# Reading a minibinder's interface with acireductone dioxygenase

The target is acireductone dioxygenase from Nitrospirota: MATLRIPGKNMTLHDHSALRQFFDMQDIVHERWSADRDLPSRATDEQVLAAYDYLLKPFMNKGGYQTADVIRVDGHTPNLEGIREKFTREHTHSEDEVRIFVEGQGFFWFHMEGLDDDVFALLCERGDLISVPANTKHWFDLGDPPKVCAIRLFTDQAGWIPQYTNSGIDQRYRW

The starting design is a minibinder of 65 residues: MRRSRAAEDLRFALRLFRRAARNPDGDGSFVVEFDDGDSRYVFQFSYDDDDGRYSIYFAIYRRRR

The site runs from a target strand containing Asn10 through His14, past the loop residue Asp15, into a helix bearing Ser17, Ala18, Gln21, Phe22 and Met25. The binder's first strand pairs with the target strand, while its first helix lies against the target's Lys9, Met11 and helical face.

All structures here are models, so every effect on binding is a prediction, not a measurement. Each candidate is built from and compared with the reference, the best design so far.

## 1. Position 33

What happens with asparagine in place of Glu33? This binder strand residue pairs its backbone with the target's Thr12 and hydrogen-bonds to His14.

The candidate underperforms in silico and is set aside. The model cannot place it reliably, leaving no contacts to inspect. Asparagine generally suits strands poorly, so it may unsettle the pairing.

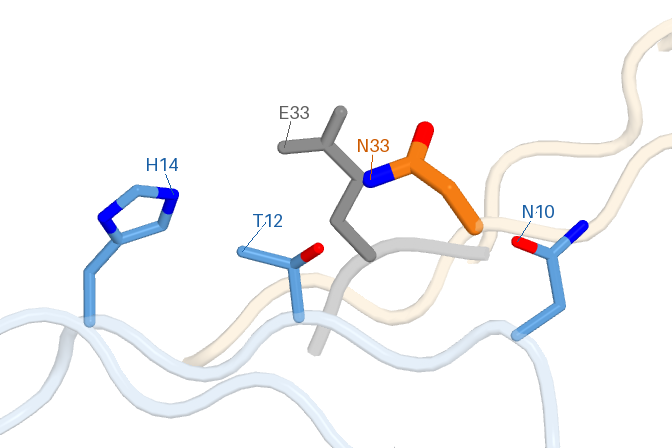
Asparagine in place of Glu33 near the target's Asn10, Thr12 and His14, with the old side chain gray, the new one orange and target residues blue. These views use one predicted model apiece and draw its polar contacts as dashes; the text counts only contacts that most of the models share.

## 2. Positions 29 and 30

How does the binder fare with lysine in place of Ser29 and isoleucine in place of Phe30? The serine only grazes the target's Asp15 and Ser17, and the phenylalanine rests on Ala18.

Predicted affinity is higher, and both edits enter the reference. Lys29 makes a backbone hydrogen bond to the target's Ser17, and Ile30 lies against Ser17 and Ala18, although binder Asp25 loses its salt bridge to target Arg20. The strand may sit more snugly against these small residues, but either edit could be responsible.

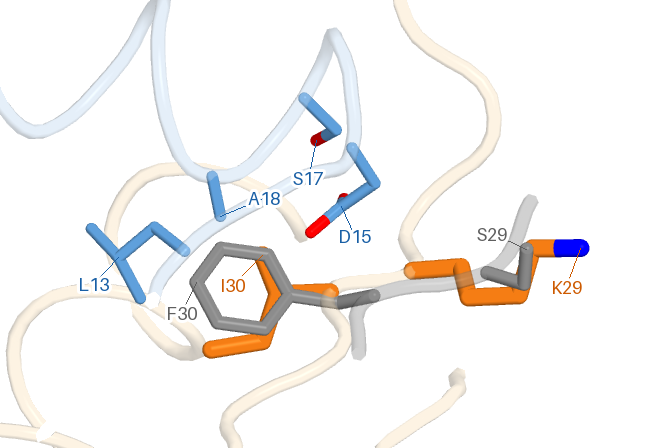
Lysine in place of Ser29 and isoleucine in place of Phe30, with the target's Leu13, Asp15, Ser17 and Ala18.

## 3. Positions 31 and 34

What about threonine in place of Val31 and isoleucine in place of Phe34? The valine touches the target's Asp15 and makes a backbone hydrogen bond to it, while the phenylalanine lies on Met11.

The pair is computed to be unfavorable, so the reference stands. Thr31 adds a hydrogen bond to Asp15, Ile34 still meets Met11, and binder Arg15 reaches the target's Met25. These contacts do not explain the decline, though losing the broad aromatic ring may matter.

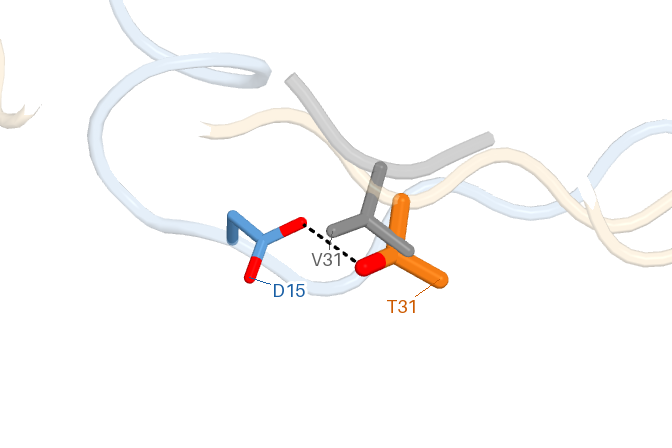
Threonine in place of Val31 beside the target's Asp15.

## 4. Positions 9 and 31

Suppose threonine in place of Val31 comes with serine in place of Asp9? Val31 still meets the target's Asp15. Asp9, on the binder's helix, forms a salt bridge with the target's Lys9 but also sits near the like-charged Asp117.

This candidate outperforms the reference in silico and replaces it. Ser9 settles against the target's Met11, while Thr31 hydrogen-bonds to Asp15 and pairs its backbone with His14. Salt bridges shift: binder Arg19 gains one with target Asp24, binder Asp25 regains target Arg20, and binder Arg5 loses target Asp117. Relieved repulsion and longer strand pairing are both plausible contributors.

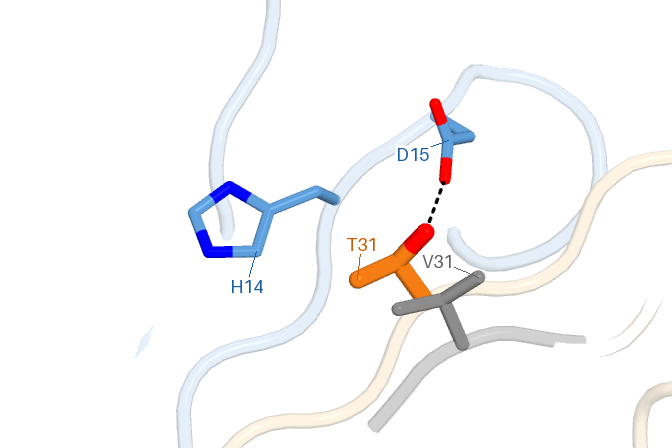
Threonine in place of Val31 with the target's His14 and Asp15.

## 5. Position 24

What does glutamate in place of Pro24 do? This binder loop residue has no lasting contact with the target.

The edit is predicted to boost binding and is carried forward. Glu24 hydrogen-bonds to the target's Ser17 and Gln21, and binder Asn23 also bonds to Gln21. A flexible polar side chain apparently suits this polar helix face, enough to outweigh losing the bridge from binder Asp25 to target Arg20.

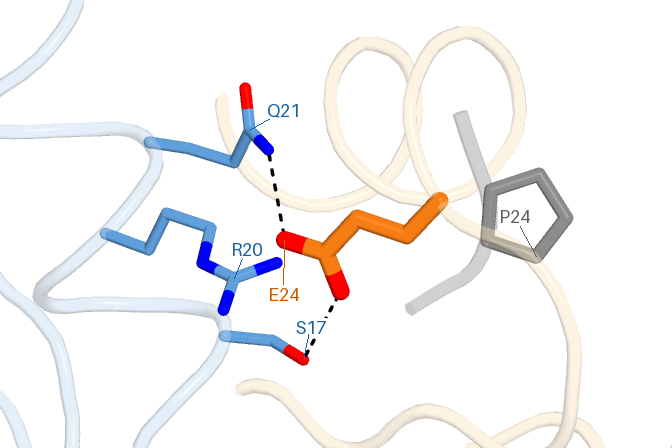
Glutamate in place of Pro24 with the target's Ser17, Arg20 and Gln21.

## 6. Positions 32 and 34

How does alanine in place of Val32 combine with isoleucine in place of Phe34? The valine lies on the target's Leu13, and the phenylalanine now spans Lys9, Asn10 and Met11.

Predicted affinity is far lower, and neither edit is kept. Ala32 hardly reaches the target, Ile34 retains only Met11, and binder Phe12 slips off the target's Met11 and Leu13. The smaller residue at 34 probably leaves the hydrophobic patch poorly covered, though alanine's share is not isolated.

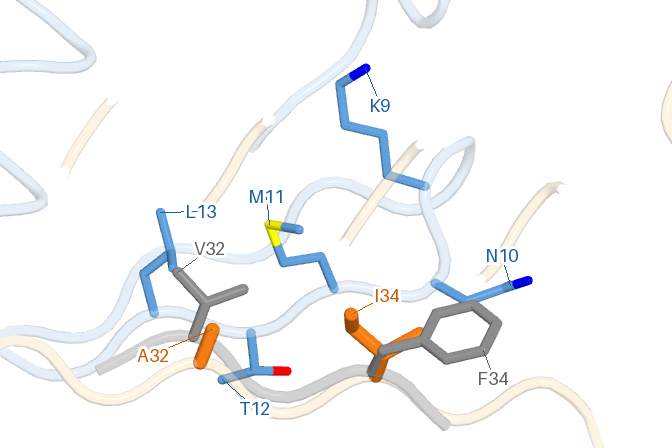
Alanine in place of Val32 and isoleucine in place of Phe34, along the target's Lys9 through Leu13.

## 7. Positions 9 and 20

What follows from threonine in place of Ser9 and glutamine in place of Ala20? On the binder's helix, the serine touches the target's Met11 and the alanine just brushes Ser17 and Gln21.

Together they are predicted to diminish binding sharply, and the reference holds. Thr9 keeps Met11, and Gln20 hydrogen-bonds to Ser17 and lies on Gln21. However, binder Arg19 loses its hydrogen bond to target Gln21, and binder Leu16 leaves target Ala18. The extra bulk may displace the helix, so a new hydrogen bond need not be a net gain.

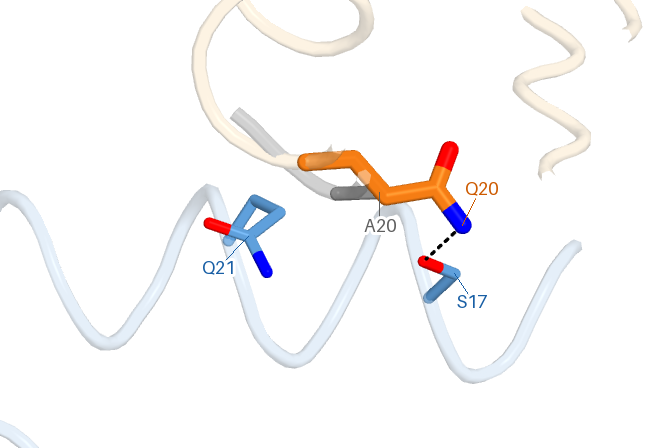
Glutamine in place of Ala20 with the target's Ser17 and Gln21.

## 8. Positions 29 and 34

What if proline in place of Lys29 accompanies isoleucine in place of Phe34? The lysine now forms a salt bridge with the target's Asp15, and the phenylalanine covers Lys9 through Met11.

The candidate underperforms badly in silico and is dropped. Pro29 scarcely meets Asp15, and Ile34 again touches only Met11. Proline offers neither a charge nor a backbone hydrogen donor, so both ends of the strand may suffer.

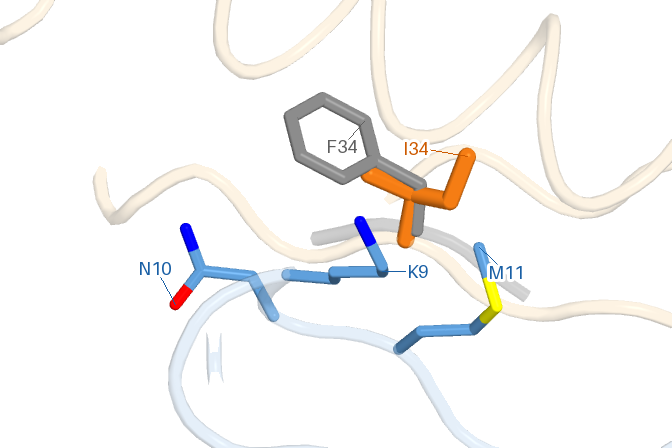
Isoleucine in place of Phe34 with the target's Lys9, Asn10 and Met11.

## 9. Positions 33 and 34

Consider arginine in place of Glu33 and serine in place of Phe34: what changes? The glutamate engages the target's Thr12 and His14, and the phenylalanine covers Lys9 through Met11.

The combination is computed to be strongly unfavorable and goes no further. No dependable binding arrangement emerges. Reversing the charge beside His14 and removing the ring over Met11 could each undermine the strand.

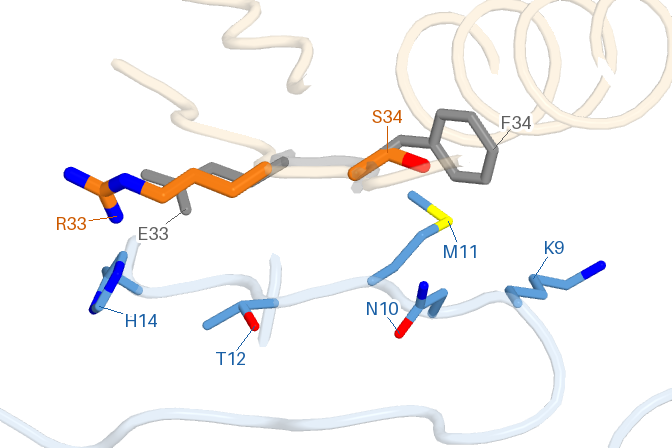
Arginine in place of Glu33 and serine in place of Phe34, with the target's Lys9 through Thr12 and His14.

## 10. Positions 12 and 34

What comes of valine in place of Phe12 and glutamine in place of Phe34? From the binder's helix, Phe12 contacts the target's Ile6, Met11, Leu13 and Phe22, while Phe34 covers Lys9 through Met11.

Predicted affinity falls steeply, leaving the reference unchanged. Val12 reaches only Met11. Gln34 touches Met11 and hydrogen-bonds to the backbone of the target's Lys9, but that seems poor compensation for the nonpolar surface the rings buried.

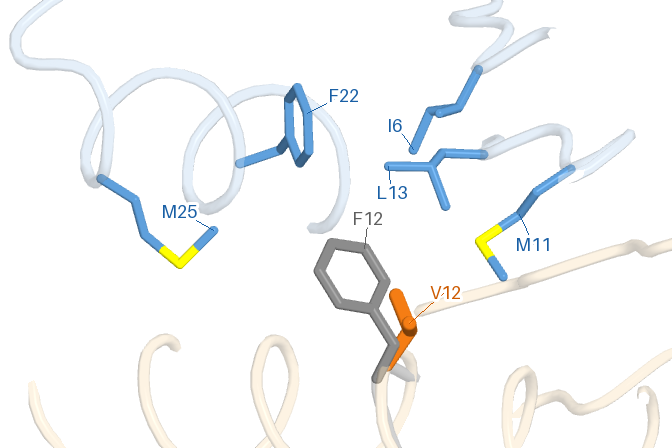
Valine in place of Phe12 with the target's Ile6, Met11, Leu13, Phe22 and Met25.

## 11. Positions 12 and 33

And alanine in place of Phe12, with threonine in place of Glu33? The ring sits among the target's Ile6, Met11, Leu13 and Phe22, and the glutamate bonds to Thr12 and His14.

These edits are predicted to diminish binding greatly and are discarded. Thr33, a good strand former, preserves the glutamate's contacts, whereas Ala12 keeps only Met11. That points to the emptied hydrophobic patch as the likelier cause, though binder Lys29 also loses its bridge to target Asp15.

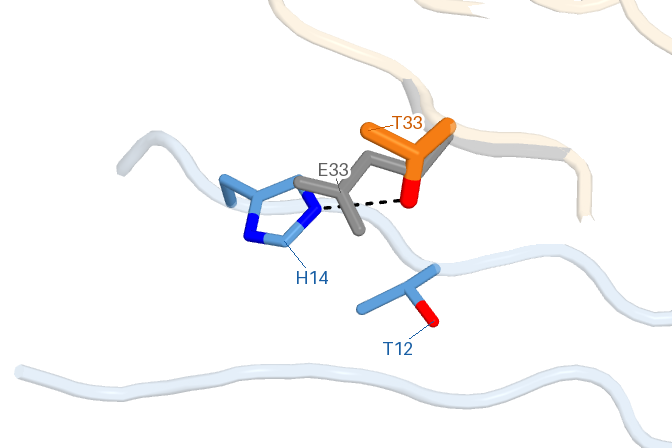
Threonine in place of Glu33 with the target's Thr12 and His14.

## 12. Positions 30 and 32

What is the effect of tyrosine in place of Ile30 and leucine in place of Val32? The isoleucine rests on the target's Ser17 and Ala18, and the valine on Leu13.

The candidate underperforms by a wide margin in silico and is not retained. Its position on the target is uncertain. Both replacements are larger and lack the branching near the backbone that favors strands, so crowding or a distorted strand is plausible.

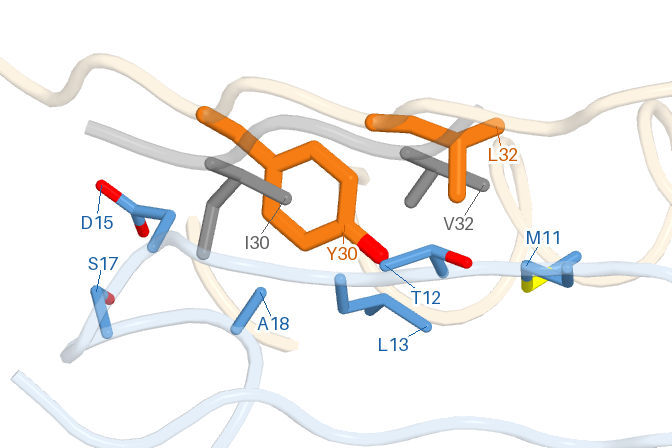
Tyrosine in place of Ile30 and leucine in place of Val32, with the target's Met11, Thr12, Leu13, Asp15, Ser17 and Ala18.

## 13. Positions 19 and 24

How do glutamine in place of Arg19 and asparagine in place of Glu24 perform? The arginine hydrogen-bonds to the target's Gln21, lies on Met25 and forms a salt bridge with Asp24. The glutamate bonds to the target's Ser17 and Gln21.

Predicted affinity is much lower, so both original residues stay. Gln19 merely rests on Gln21, and Asn24 only skims Ser17. Shorter, neutral side chains seem unable to sustain this polar network.

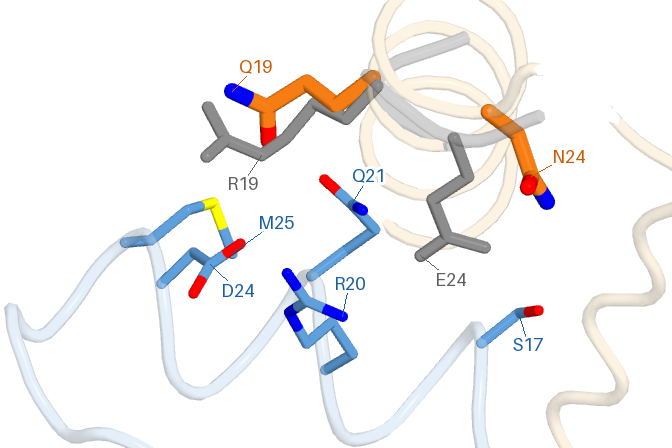
Glutamine in place of Arg19 and asparagine in place of Glu24, with the target's Ser17, Arg20, Gln21, Asp24 and Met25.

## 14. Positions 28 and 32

What results from isoleucine in place of Gly28 and alanine in place of Val32? The glycine has no persistent target contact, and the valine lies on the target's Leu13.

The pair is computed to be favorable and becomes the reference. Ile28 only brushes the target's Ser17, and Ala32 lightly meets Met11 through Leu13. Binder Phe12 trades the target's Leu13 for Lys9, and binder Ala20 settles on target Gln21. The contacts do not readily explain the gain, although replacing glycine might stiffen the strand. Alanine at 32 is evidently tolerable here, which casts more suspicion on Ile34 in the sixth candidate.

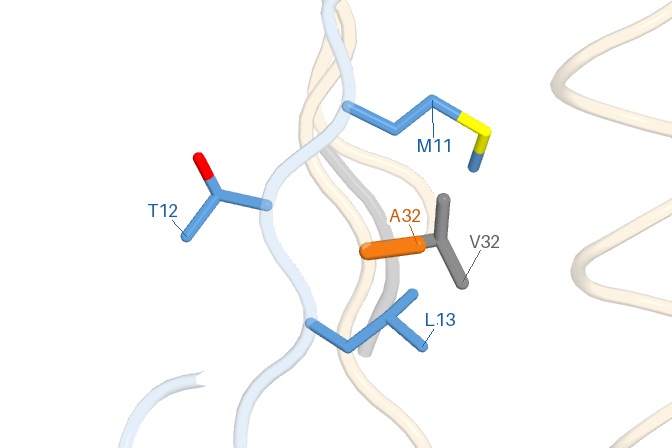
Alanine in place of Val32 with the target's Met11, Thr12 and Leu13.

## 15. Positions 59 and 62

What happens with glutamine in place of Ala59 and proline in place of Arg62? Both lie on the binder's third strand, without regular target contact.

Predicted affinity is essentially unchanged, and the reference stays. The new residues also make no sustained contact, which probably explains the indifference.

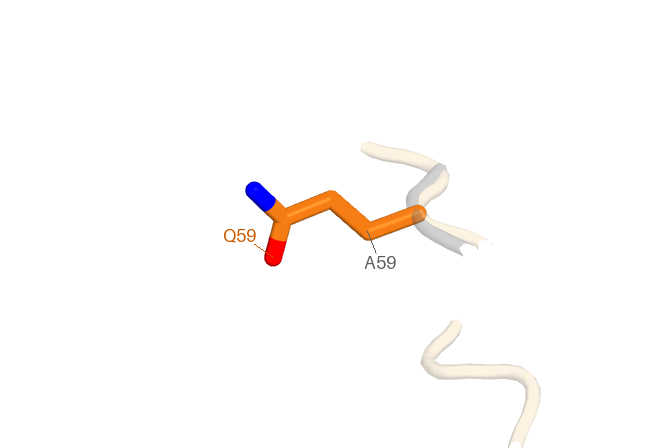
Glutamine in place of Ala59, with no target residue close enough to draw.

## 16. Positions 24 and 30

What about serine in place of Glu24 and leucine in place of Ile30? The glutamate bonds to the target's Ser17 and Gln21, and the isoleucine rests on Ser17 and Ala18.

This pair is predicted to diminish binding and is left behind. Ser24 keeps only the bond to Gln21, and Leu30 shifts to Leu13 and Ala18. Both give up the target's Ser17, while binder Phe12 and Arg15 lose the target's Met25. Those losses may outweigh a new backbone bond from binder Lys29 to Ser17.

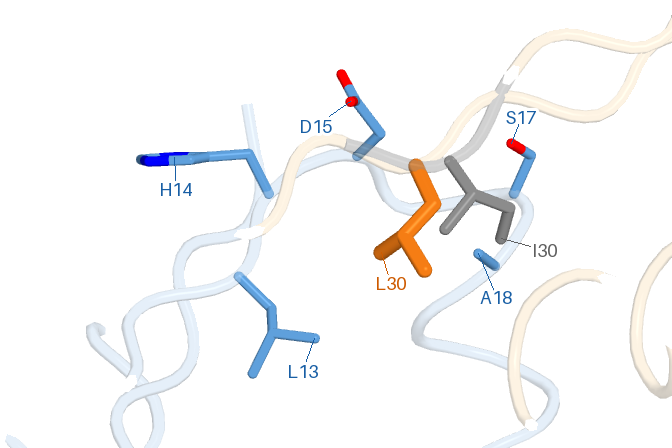
Leucine in place of Ile30 with the target's Leu13, His14, Asp15, Ser17 and Ala18.

## What the predictions favor

The best design is the fourteenth candidate: MRRSRAAESLRFALRLFRRAARNEDGDIKITAEFDDGDSRYVFQFSYDDDDGRYSIYFAIYRRRR

It carries Ser9, Glu24, Ile28, Lys29, Ile30, Thr31 and Ala32. It far outperforms the start in silico, and its interface is modeled with confidence.

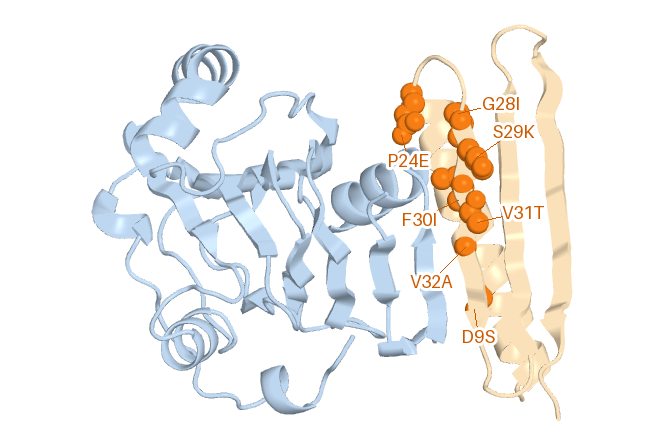
The final complex, with the target pale blue, the binder pale orange and side chains that differ from the start as orange spheres.

The predictions favor a binder strand paired with the target's Asn10, Thr12 and His14 through positions 35, 33 and 31. Threonine at 31 and glutamate at 33 add hydrogen bonds to the target's Asp15 and His14, respectively, with binder Lys29 beside Asp15 and Ile30 against the target's Ser17 and Ala18.

They also favor large nonpolar side chains, the binder's Phe12, Leu16 and Phe34, over the target's Met11, Leu13, Phe22 and Met25. Every candidate that replaces either phenylalanine underperforms in silico, although always with a second edit. At the polar edge, long charged residues fit best: binder Arg19 toward the target's Asp24, and binder Glu24 toward the target's Ser17 and Gln21. Binder positions 9, 20 and 32 are small in the best design.

The predictions argue against asparagine at binder position 33 and, less directly because the edits come in pairs, against proline at 29, added bulk at 20 or 32, and shorter side chains at 12, 19, 24 or 34.